A nanobody against a Chloroflexota anti-sigma factor antagonist

An arginine stands out at this site on the Chloroflexota anti-sigma factor antagonist, a long, positively charged side chain among loops that also carry a phenylalanine and two aspartates. Beside them lies a largely hydrophobic helical surface. Every structure and binding effect described here is computed rather than measured.

Target: MELQTKQLNPQAVLIRINGRFDAAVVEQVKRVWIEDETIHFVVADLSETTFIDSIGLATLVSGLKSTRQRGGELILLKPTEPVKVILELTRMNMVFKMAATLDEVEALTKAS

Starting nanobody: QVQLQESGGGLVQPGGSLRLSCAASGSISSIDVVGWYRQAPGKQREPVAISRSGYSPIYAEPVKGRFTISRDNAQNKVYLQMNSLKPEDTAVYYCWLFRAGSTTTSWGQGTQVTVSS

This is the structural model for those sequences.
Amino acid sequence: MELQTKQLNPQAVLIRINGRFDAAVVEQVKRVWIEDETIHFVVADLSETTFIDSIGLATLVSGLKSTRQRGGELILLKPTEPVKVILELTRMNMVFKMAATLDEVEALTKAS
Amino acid sequence: QVQLQESGGGLVQPGGSLRLSCAASGSISSIDVVGWYRQAPGKQREPVAISRSGYSPIYAEPVKGRFTISRDNAQNKVYLQMNSLKPEDTAVYYCWLFRAGSTTTSWGQGTQVTVSS
């Protein structure tokens, strides 16, 4: 299992995807927001993600839609160079909010 | 530390073809991701194609169906086959490599492609 989760606060979860973000991990990633409607913020930690395919990208878009419908956001944390290239090639680099540090995401996901 | 050298650029008429080659100074068999960027005069460098073994390549929309990325690990080379070239494809083309577990990427020096009648 190459996926790790961490509760940041009652409404925010960080998901770390180690290695390839593809069909092998997609269902487990989706469960984070599908099975818990209290989750309004998802932080996708891509700092150890070496590649993402079209299925992985579609999963992130689905999560973005779900979190925004709940008044939150899906945030990409520290994408690796290959993932940044893929986001740019697919024009997804303009769609997602990105963060460079964990402190930044914790501030963005703070419940008021 | 891998050194990269692109070749195969040149002047070509619209509708023509070129095959770019990127030679690596060391083994690329452990290299996870390969790709090509281009930079046109007065524009930012933009990605063209990215490939990882076991996955379909991803291409920038303007080049889909015309460009094909490939690699030959035995020869330590990466290729970009460019067909149906257009004046908009005029740029310096760079190859790059990303090794998993590294904080750095390797870049080539570039090869000029000019598409003009």
């Amino acid at each position: 299992m190459e996926l790790q989760t961490k509760q940041l606060n009652p409404q925010a979860v960080l998901i770390r995807i180690n290695g390839r973000f593809d069909a092998a991990v997609v269902e487990q990633v989706k469960r984070v927001w599908i099975e818990d409607e209290t989750i309004h913020f998802v932080v996708a930690d891509l700092s150890e993600t070496t590649f993402i395919d079209s299925i992985g990208l579609a999963t992130l878009v689905s999560g973005l839609k779900s979190t925004r419908q709940r008044g939150g956001e899906l945030i990409l944390l520290k994408p690796t160079e290959p993932v940044k290239v893929i986001l740019e090639l697919t024009r997804m680099n303009m769609v997602f909010k990105m963060a460079a540090t964990l402190d930044e995401v914790e501030a963005l996901t703070k419940a008021s | 530390q891998v050194q990269l050298q692109e070749s195969g650029g040149g002047l070509v008429q619209p509708g023509g073809s070129l095959r770019l080659s990127c030679a690596a100074s060391g083994s690329i068999s452990s290299i996870d991701v390969v790709g090509w960027y281009r930079q046109a005069p007065g524009k930012q460098r933009e990605p063209v194609a990215i490939s990882r073994s076991g996955y379909s390549p991803i291409y920038a929309e303007p080049v889909k169906g015309r460009f094909t990325i490939s690699r030959d690990n035995a020869q330590n080379k990466v290729y970009l086959q460019m067909n149906s070239l257009k004046p908009e494809d005029t740029a310096v083309y760079y190859c790059w490599l990303f090794r998993a577990g590294s904080t750095t990427t390797s870049w080539g020096q570039g090869t000029q492609v000019t598409v003009s009648s």

Numbering runs sequentially along each chain, without an antibody scheme. All substitutions are in the nanobody. Each variant is built on and compared with the baseline, the best design so far, initially the starting nanobody.

What does Arg52→Leu + Trp96→Tyr do?

Prediction: The variant underperforms in silico. In the baseline, Arg52 of CDR2 rests against target Arg20 and Phe51, bringing like charges close, while Trp96 of CDR3 covers target Pro82 and Val85. Leucine removes that charge, but the variant cannot be placed reliably, so the result goes unexplained.

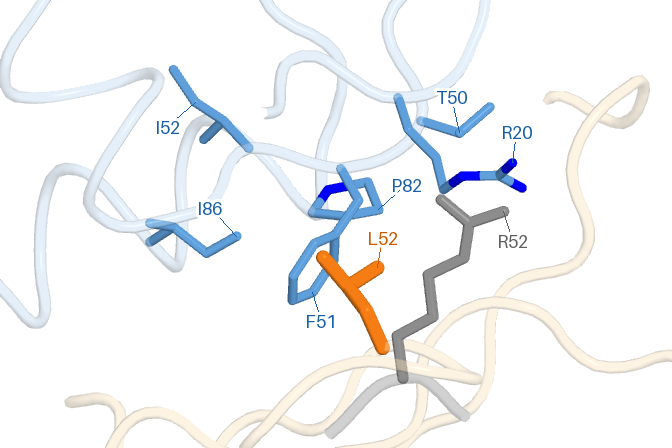
Arg52→Leu overlaid on the baseline pose near target Arg20 and Phe51, with the old side chain gray, the new one orange and target residues blue. The close-ups each come from a single predicted structure, whose polar contacts are dashed; the text goes by what most predictions agree on, which may be fewer bonds.

How does Tyr55→Val + Phe98→Leu + Thr105→His fare?

Prediction: It scores below the baseline. Tyr55 of CDR2 hydrogen-bonds to target Arg20 and Asp22 and lies against Phe51 and Asp53. In CDR3, Phe98 meets target Pro82 and Thr105 meets Glu81. The new pose is uncertain, though valine's inability to form those hydrogen bonds may contribute.

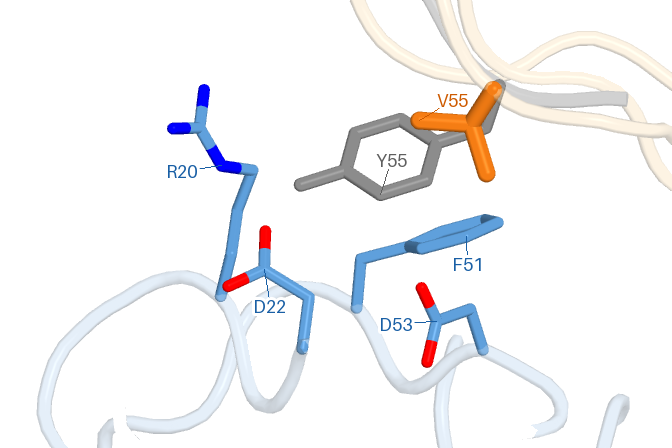
Tyr55→Val with target Arg20, Asp22, Phe51 and Asp53.

What about Ile50→Asp + Tyr55→Arg?

Prediction: The pair is computed to be unfavorable. Ile50 of CDR2 nestles among target Pro82, Val85, Ile86 and Leu89. No dependable pose emerges, but burying aspartate in that greasy patch is probably costly, and Arg55 could repel target Arg20.

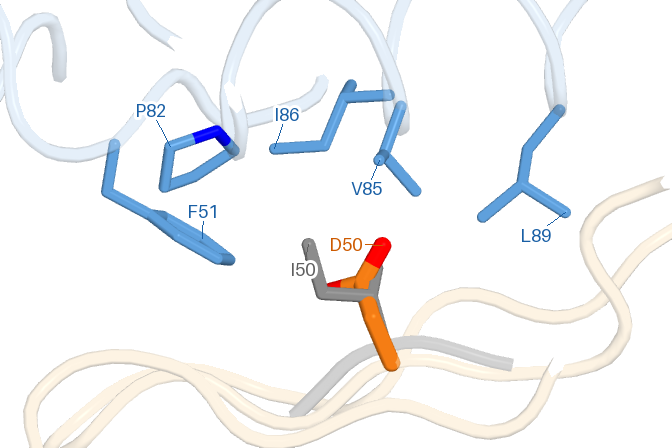
Ile50→Asp overlaid on the baseline pose beside target Pro82, Val85, Ile86 and Leu89.

What follows from Ile50→Gly + Ala100→Ile?

Prediction: Predicted affinity is lower. Glycine removes the side chain that covers the target's helical patch, while Ala100 of CDR3 only grazes target Thr50. Lost hydrophobic packing is a plausible cause, although the new arrangement is unresolved.

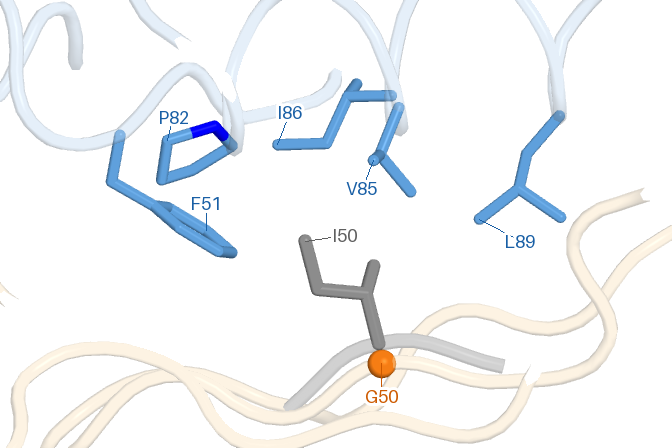
Ile50→Gly overlaid on the baseline pose facing target Val85, Ile86 and Leu89.

How does Arg52→Lys + Ile58→Pro + Tyr59→Val compare?

Prediction: It is predicted to destabilize the complex. In the baseline's CDR2, Ile58 leans on target Ile86 and Leu89, and Tyr59 brushes Leu89. Lysine keeps a positive charge at the position facing target Arg20, and proline may distort the backbone, but the model is too uncertain to confirm either problem.

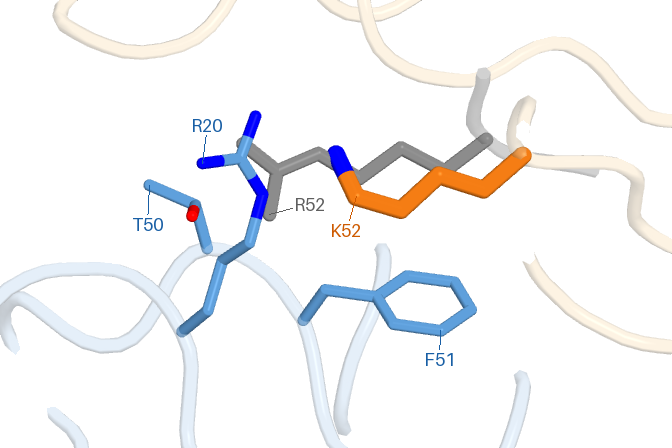
Arg52→Lys with target Arg20, Thr50 and Phe51.

What is the effect of Ile50→Thr + Arg52→Ser + Tyr55→Phe?

Prediction: The baseline outperforms this variant in silico. Threonine offers the target helix less hydrophobic surface, serine has little reach toward target Phe51, and phenylalanine lacks tyrosine's hydrogen-bonding hydroxyl. Any of these could matter, and no clear pose separates them.

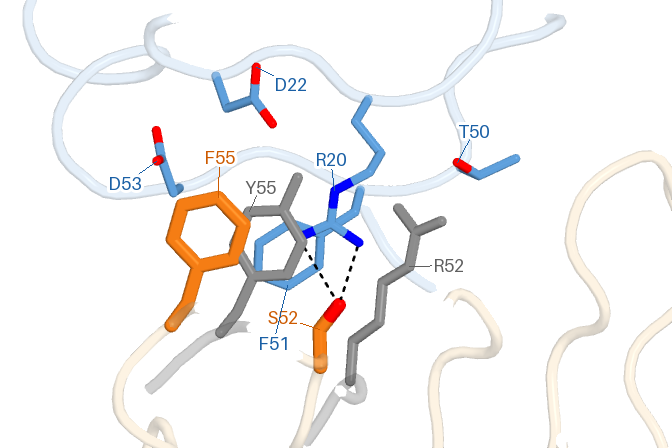
Tyr55→Phe and Arg52→Ser with target Arg20, Asp22 and Phe51.

And Ile50→Tyr + Tyr55→Glu + Ile58→Tyr?

Prediction: This combination scores below the baseline. Two bulky rings replace the isoleucines against target Ile86 and Leu89, and an acid replaces the tyrosine beside target Asp22 and Asp53. Crowding and repulsion are possible, though the new contacts are unknown.

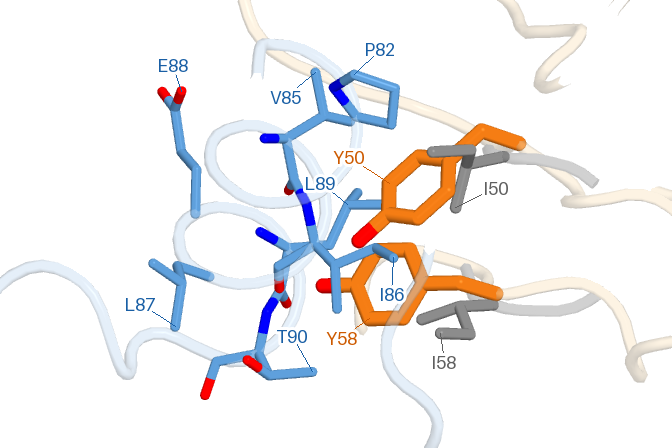
Ile50→Tyr and Ile58→Tyr overlaid on the baseline pose near target Ile86 and Leu89.

What happens with Ile50→Thr + Arg52→Pro + Tyr59→Phe?

Prediction: The change is computed to be unfavorable, and the pose is unreliable. Tyr59 has little target contact to lose, so likelier explanations are a polar threonine against the target's hydrophobic patch or a proline constraining CDR2.

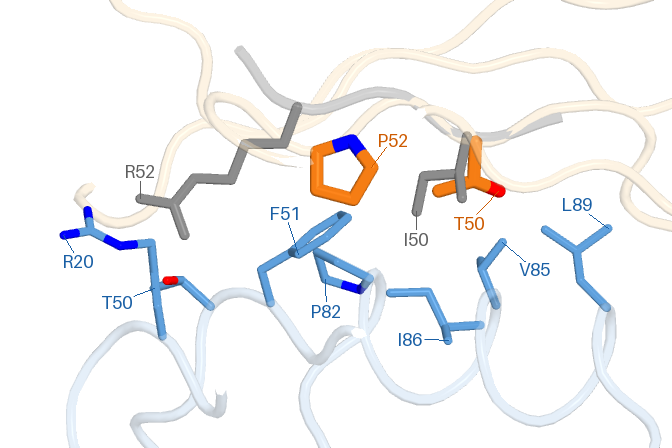
Ile50→Thr and Arg52→Pro overlaid on the baseline pose near target Arg20, Phe51 and Ile86.

Where does Ile50→Leu + Tyr55→Lys + Ile58→His land?

Prediction: Its predicted affinity is lower. Leucine stays hydrophobic, but lysine gives up the ring against target Phe51, and histidine is a more polar partner for target Ile86 and Leu89. Without a trustworthy pose, these remain possible reasons only.

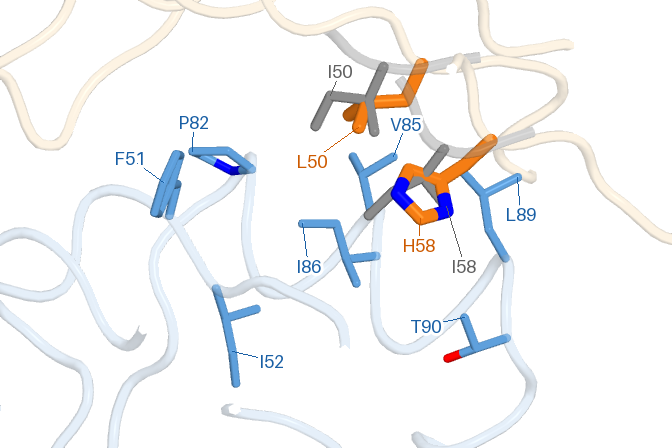
Ile50→Leu and Ile58→His with target Val85, Ile86 and Leu89.

What does Arg52→Leu + Ile58→Val bring?

Prediction: It underperforms in silico. The like charge beside target Arg20 disappears, while valine offers one carbon fewer to target Ile86 and Leu89. The placement is uncertain, but removing the repulsion evidently does not guarantee a predicted gain.

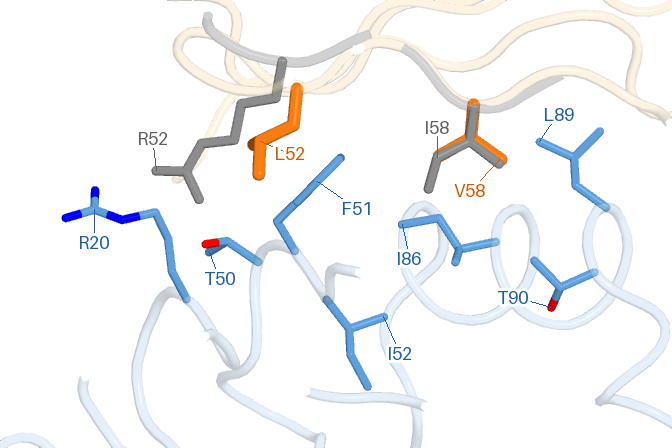
Arg52→Leu and Ile58→Val overlaid on the baseline pose near target Arg20, Phe51 and Leu89.

How about Asp32→His + Arg52→Trp?

Prediction: These substitutions are predicted to destabilize the complex. Asp32 of CDR1 only skims target Thr50. Tryptophan may be too bulky for the space beside target Arg20 and Phe51, but no firm pose shows this.

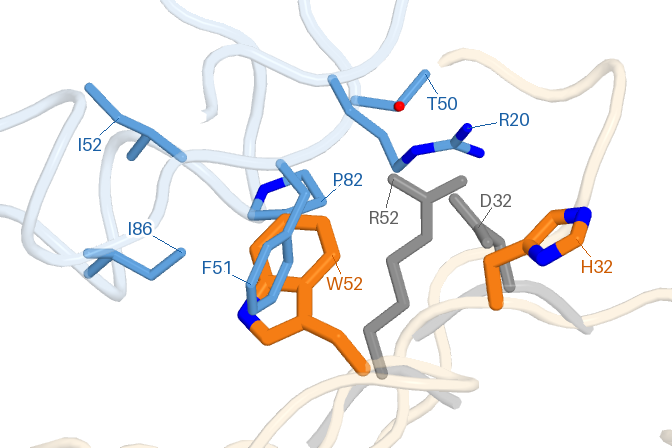
Arg52→Trp and Asp32→His overlaid on the baseline pose near target Arg20, Thr50 and Phe51.

What comes of Ile50→Tyr + Arg52→Ile + Tyr55→His?

Prediction: The variant scores below the baseline and has no settled placement. Tyrosine may crowd the target helix, and the shorter histidine may fail to reach target Arg20 and Asp22. The role of Ile52 in the nanobody cannot be separated out.

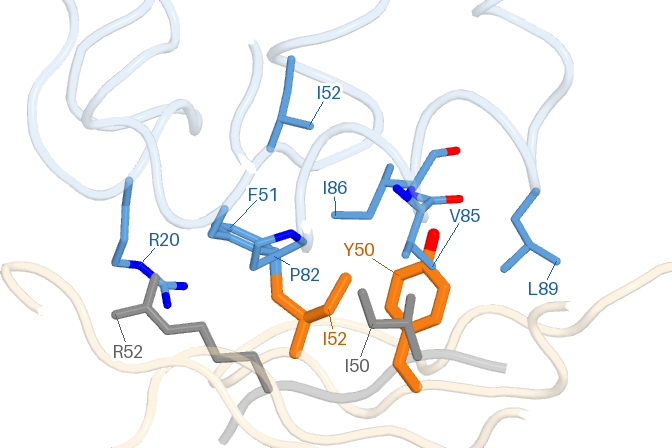
Ile50→Tyr and Arg52→Ile with target Arg20, Phe51 and Ile86.

What does Tyr59→Leu + Phe98→Lys change?

Prediction: Predicted affinity falls below the baseline's. Tyr59 is marginal to the interface, whereas Phe98 lays its ring against target Pro82. Lysine is probably a poorer partner for proline, though the new contacts are undetermined.

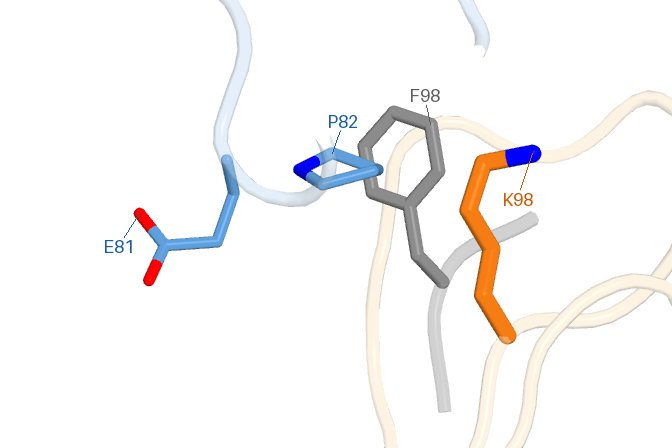
Phe98→Lys with target Glu81 and Pro82.

How does Arg52→Asp + Thr103→Arg perform?

Prediction: It outperforms the baseline in silico by a wide margin. Asp52 forms a salt bridge with target Arg20, replacing the like-charge pairing, and keeps contact with Phe51. In CDR3, Thr103 has no lasting target contact, whereas Arg103 forms a salt bridge with target Glu48 and a hydrogen bond to the Ser47 backbone. Either substitution or both could explain the gain, and both enter the new baseline.

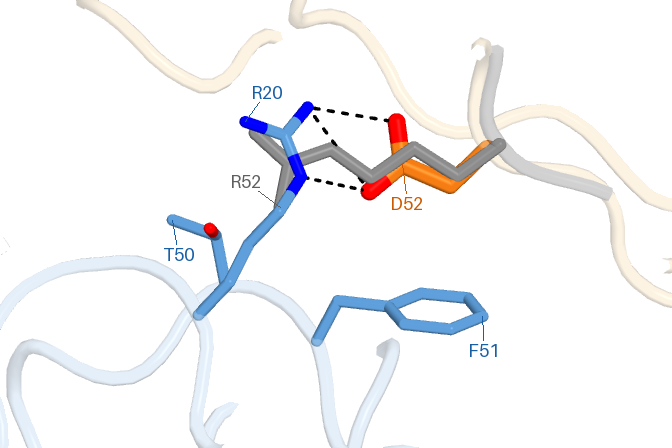
Arg52→Asp with target Arg20, Thr50 and Phe51.

What is the result of Val33→Glu + Ile50→Tyr + Tyr55→Asp?

Prediction: It scores far below the new baseline. There, Val33 of CDR1 touches target Pro82, Ile50 covers the helical patch, and Tyr55 hydrogen-bonds to target Asp22. The variant's pose is unclear, but it plausibly puts charge against proline, excess bulk against the helix and an acid beside two target aspartates.

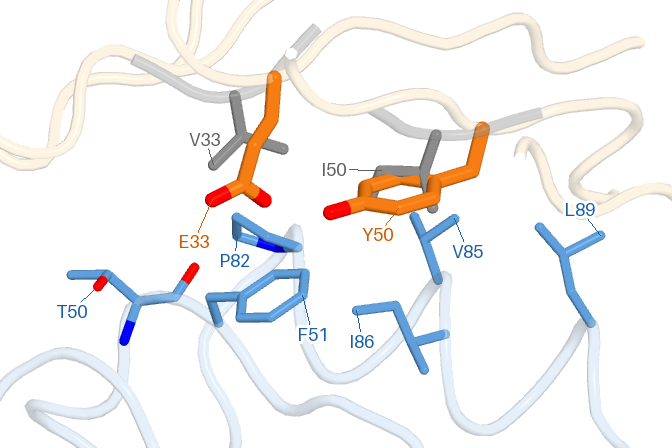
Ile50→Tyr and Val33→Glu with target Phe51, Pro82 and Ile86.

What about Ile50→Leu + Tyr59→Val?

Prediction: The pair is computed to be unfavorable. Leu50 keeps target Val85 and Ile86 and gains Phe51, but loses Pro82 and Leu89. Val59, like the tyrosine, only brushes target Leu89. The shift suggests that isoleucine's branching fits the helix better, though the two substitutions are not tested apart here.

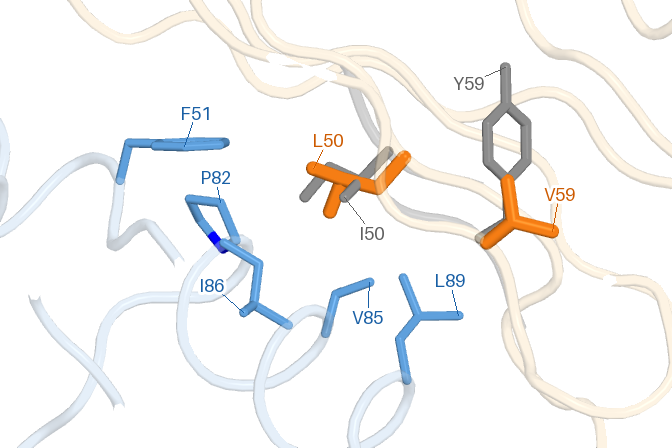
Ile50→Leu and Tyr59→Val with target Phe51, Pro82, Ile86 and Leu89.

How does Asp52→Leu + Trp96→Arg + Arg103→Lys fare?

Prediction: It outperforms the baseline in silico, and all three substitutions are kept. Leu52 trades the salt bridge for packing against target Arg20 and retains Phe51. Arg96 loses tryptophan's contacts with target Pro82 and Val85, and Lys103 loses those with target Ser47 and Glu48. Neither holds any steady contact, so the contacts do not readily explain the gain. Leu52 also appears in two variants that underperform in silico, so its value may depend on its companions.

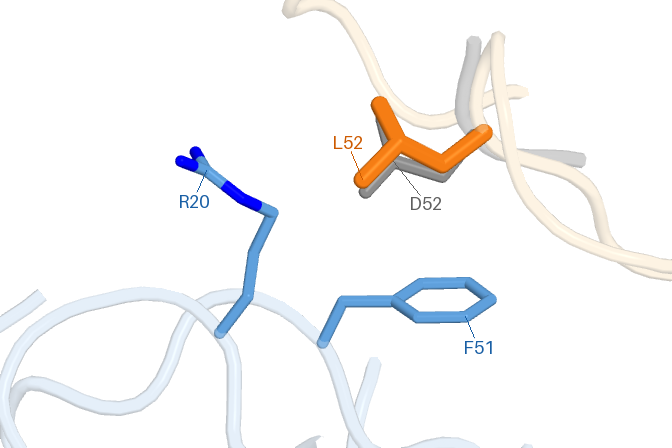
Asp52→Leu with target Arg20 and Phe51.

This variant is the best overall, differing from the start by Arg52→Leu + Trp96→Arg + Thr103→Lys. Its predicted affinity is far higher than the starting nanobody's, and its interface is modelled with moderate confidence.

Final nanobody: QVQLQESGGGLVQPGGSLRLSCAASGSISSIDVVGWYRQAPGKQREPVAISLSGYSPIYAEPVKGRFTISRDNAQNKVYLQMNSLKPEDTAVYYCRLFRAGSKTTSWGQGTQVTVSS

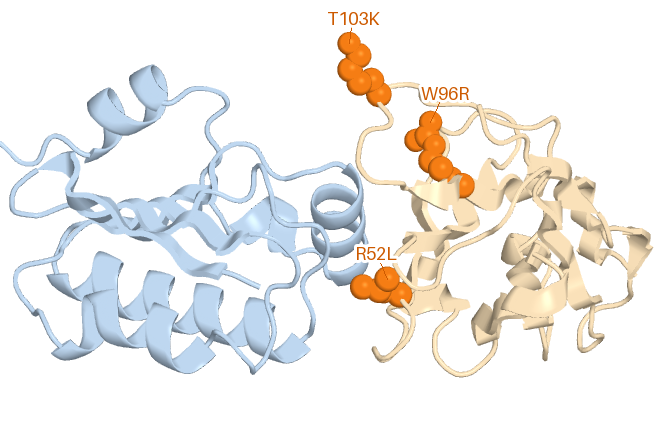
The final complex, with the target pale blue, the nanobody pale orange and side chains that differ from the start shown as orange spheres.

What does this target want from a binder?

The predictions favor hydrophobic cover for target Pro82, Val85, Ile86 and Leu89, supplied by nanobody Ile50 and Ile58 with Val33, Phe98 and the framework residues Tyr37 and Pro47. At the target's loops they favor nanobody Tyr55, whose ring lies against Phe51 and which hydrogen-bonds to Arg20 and Asp22. Nanobody position 52, facing target Arg20 and Phe51, carries leucine or aspartate in the improved designs, so a positive charge there seems best avoided. Neither Trp96 nor a salt bridge from position 103 appears essential.

Every variant that replaces nanobody Ile50, Tyr55, Ile58 or Phe98 scores below its baseline, which argues for keeping them and against charge, bulky rings or glycine at position 50. Because substitutions always come in groups, these preferences remain inferences.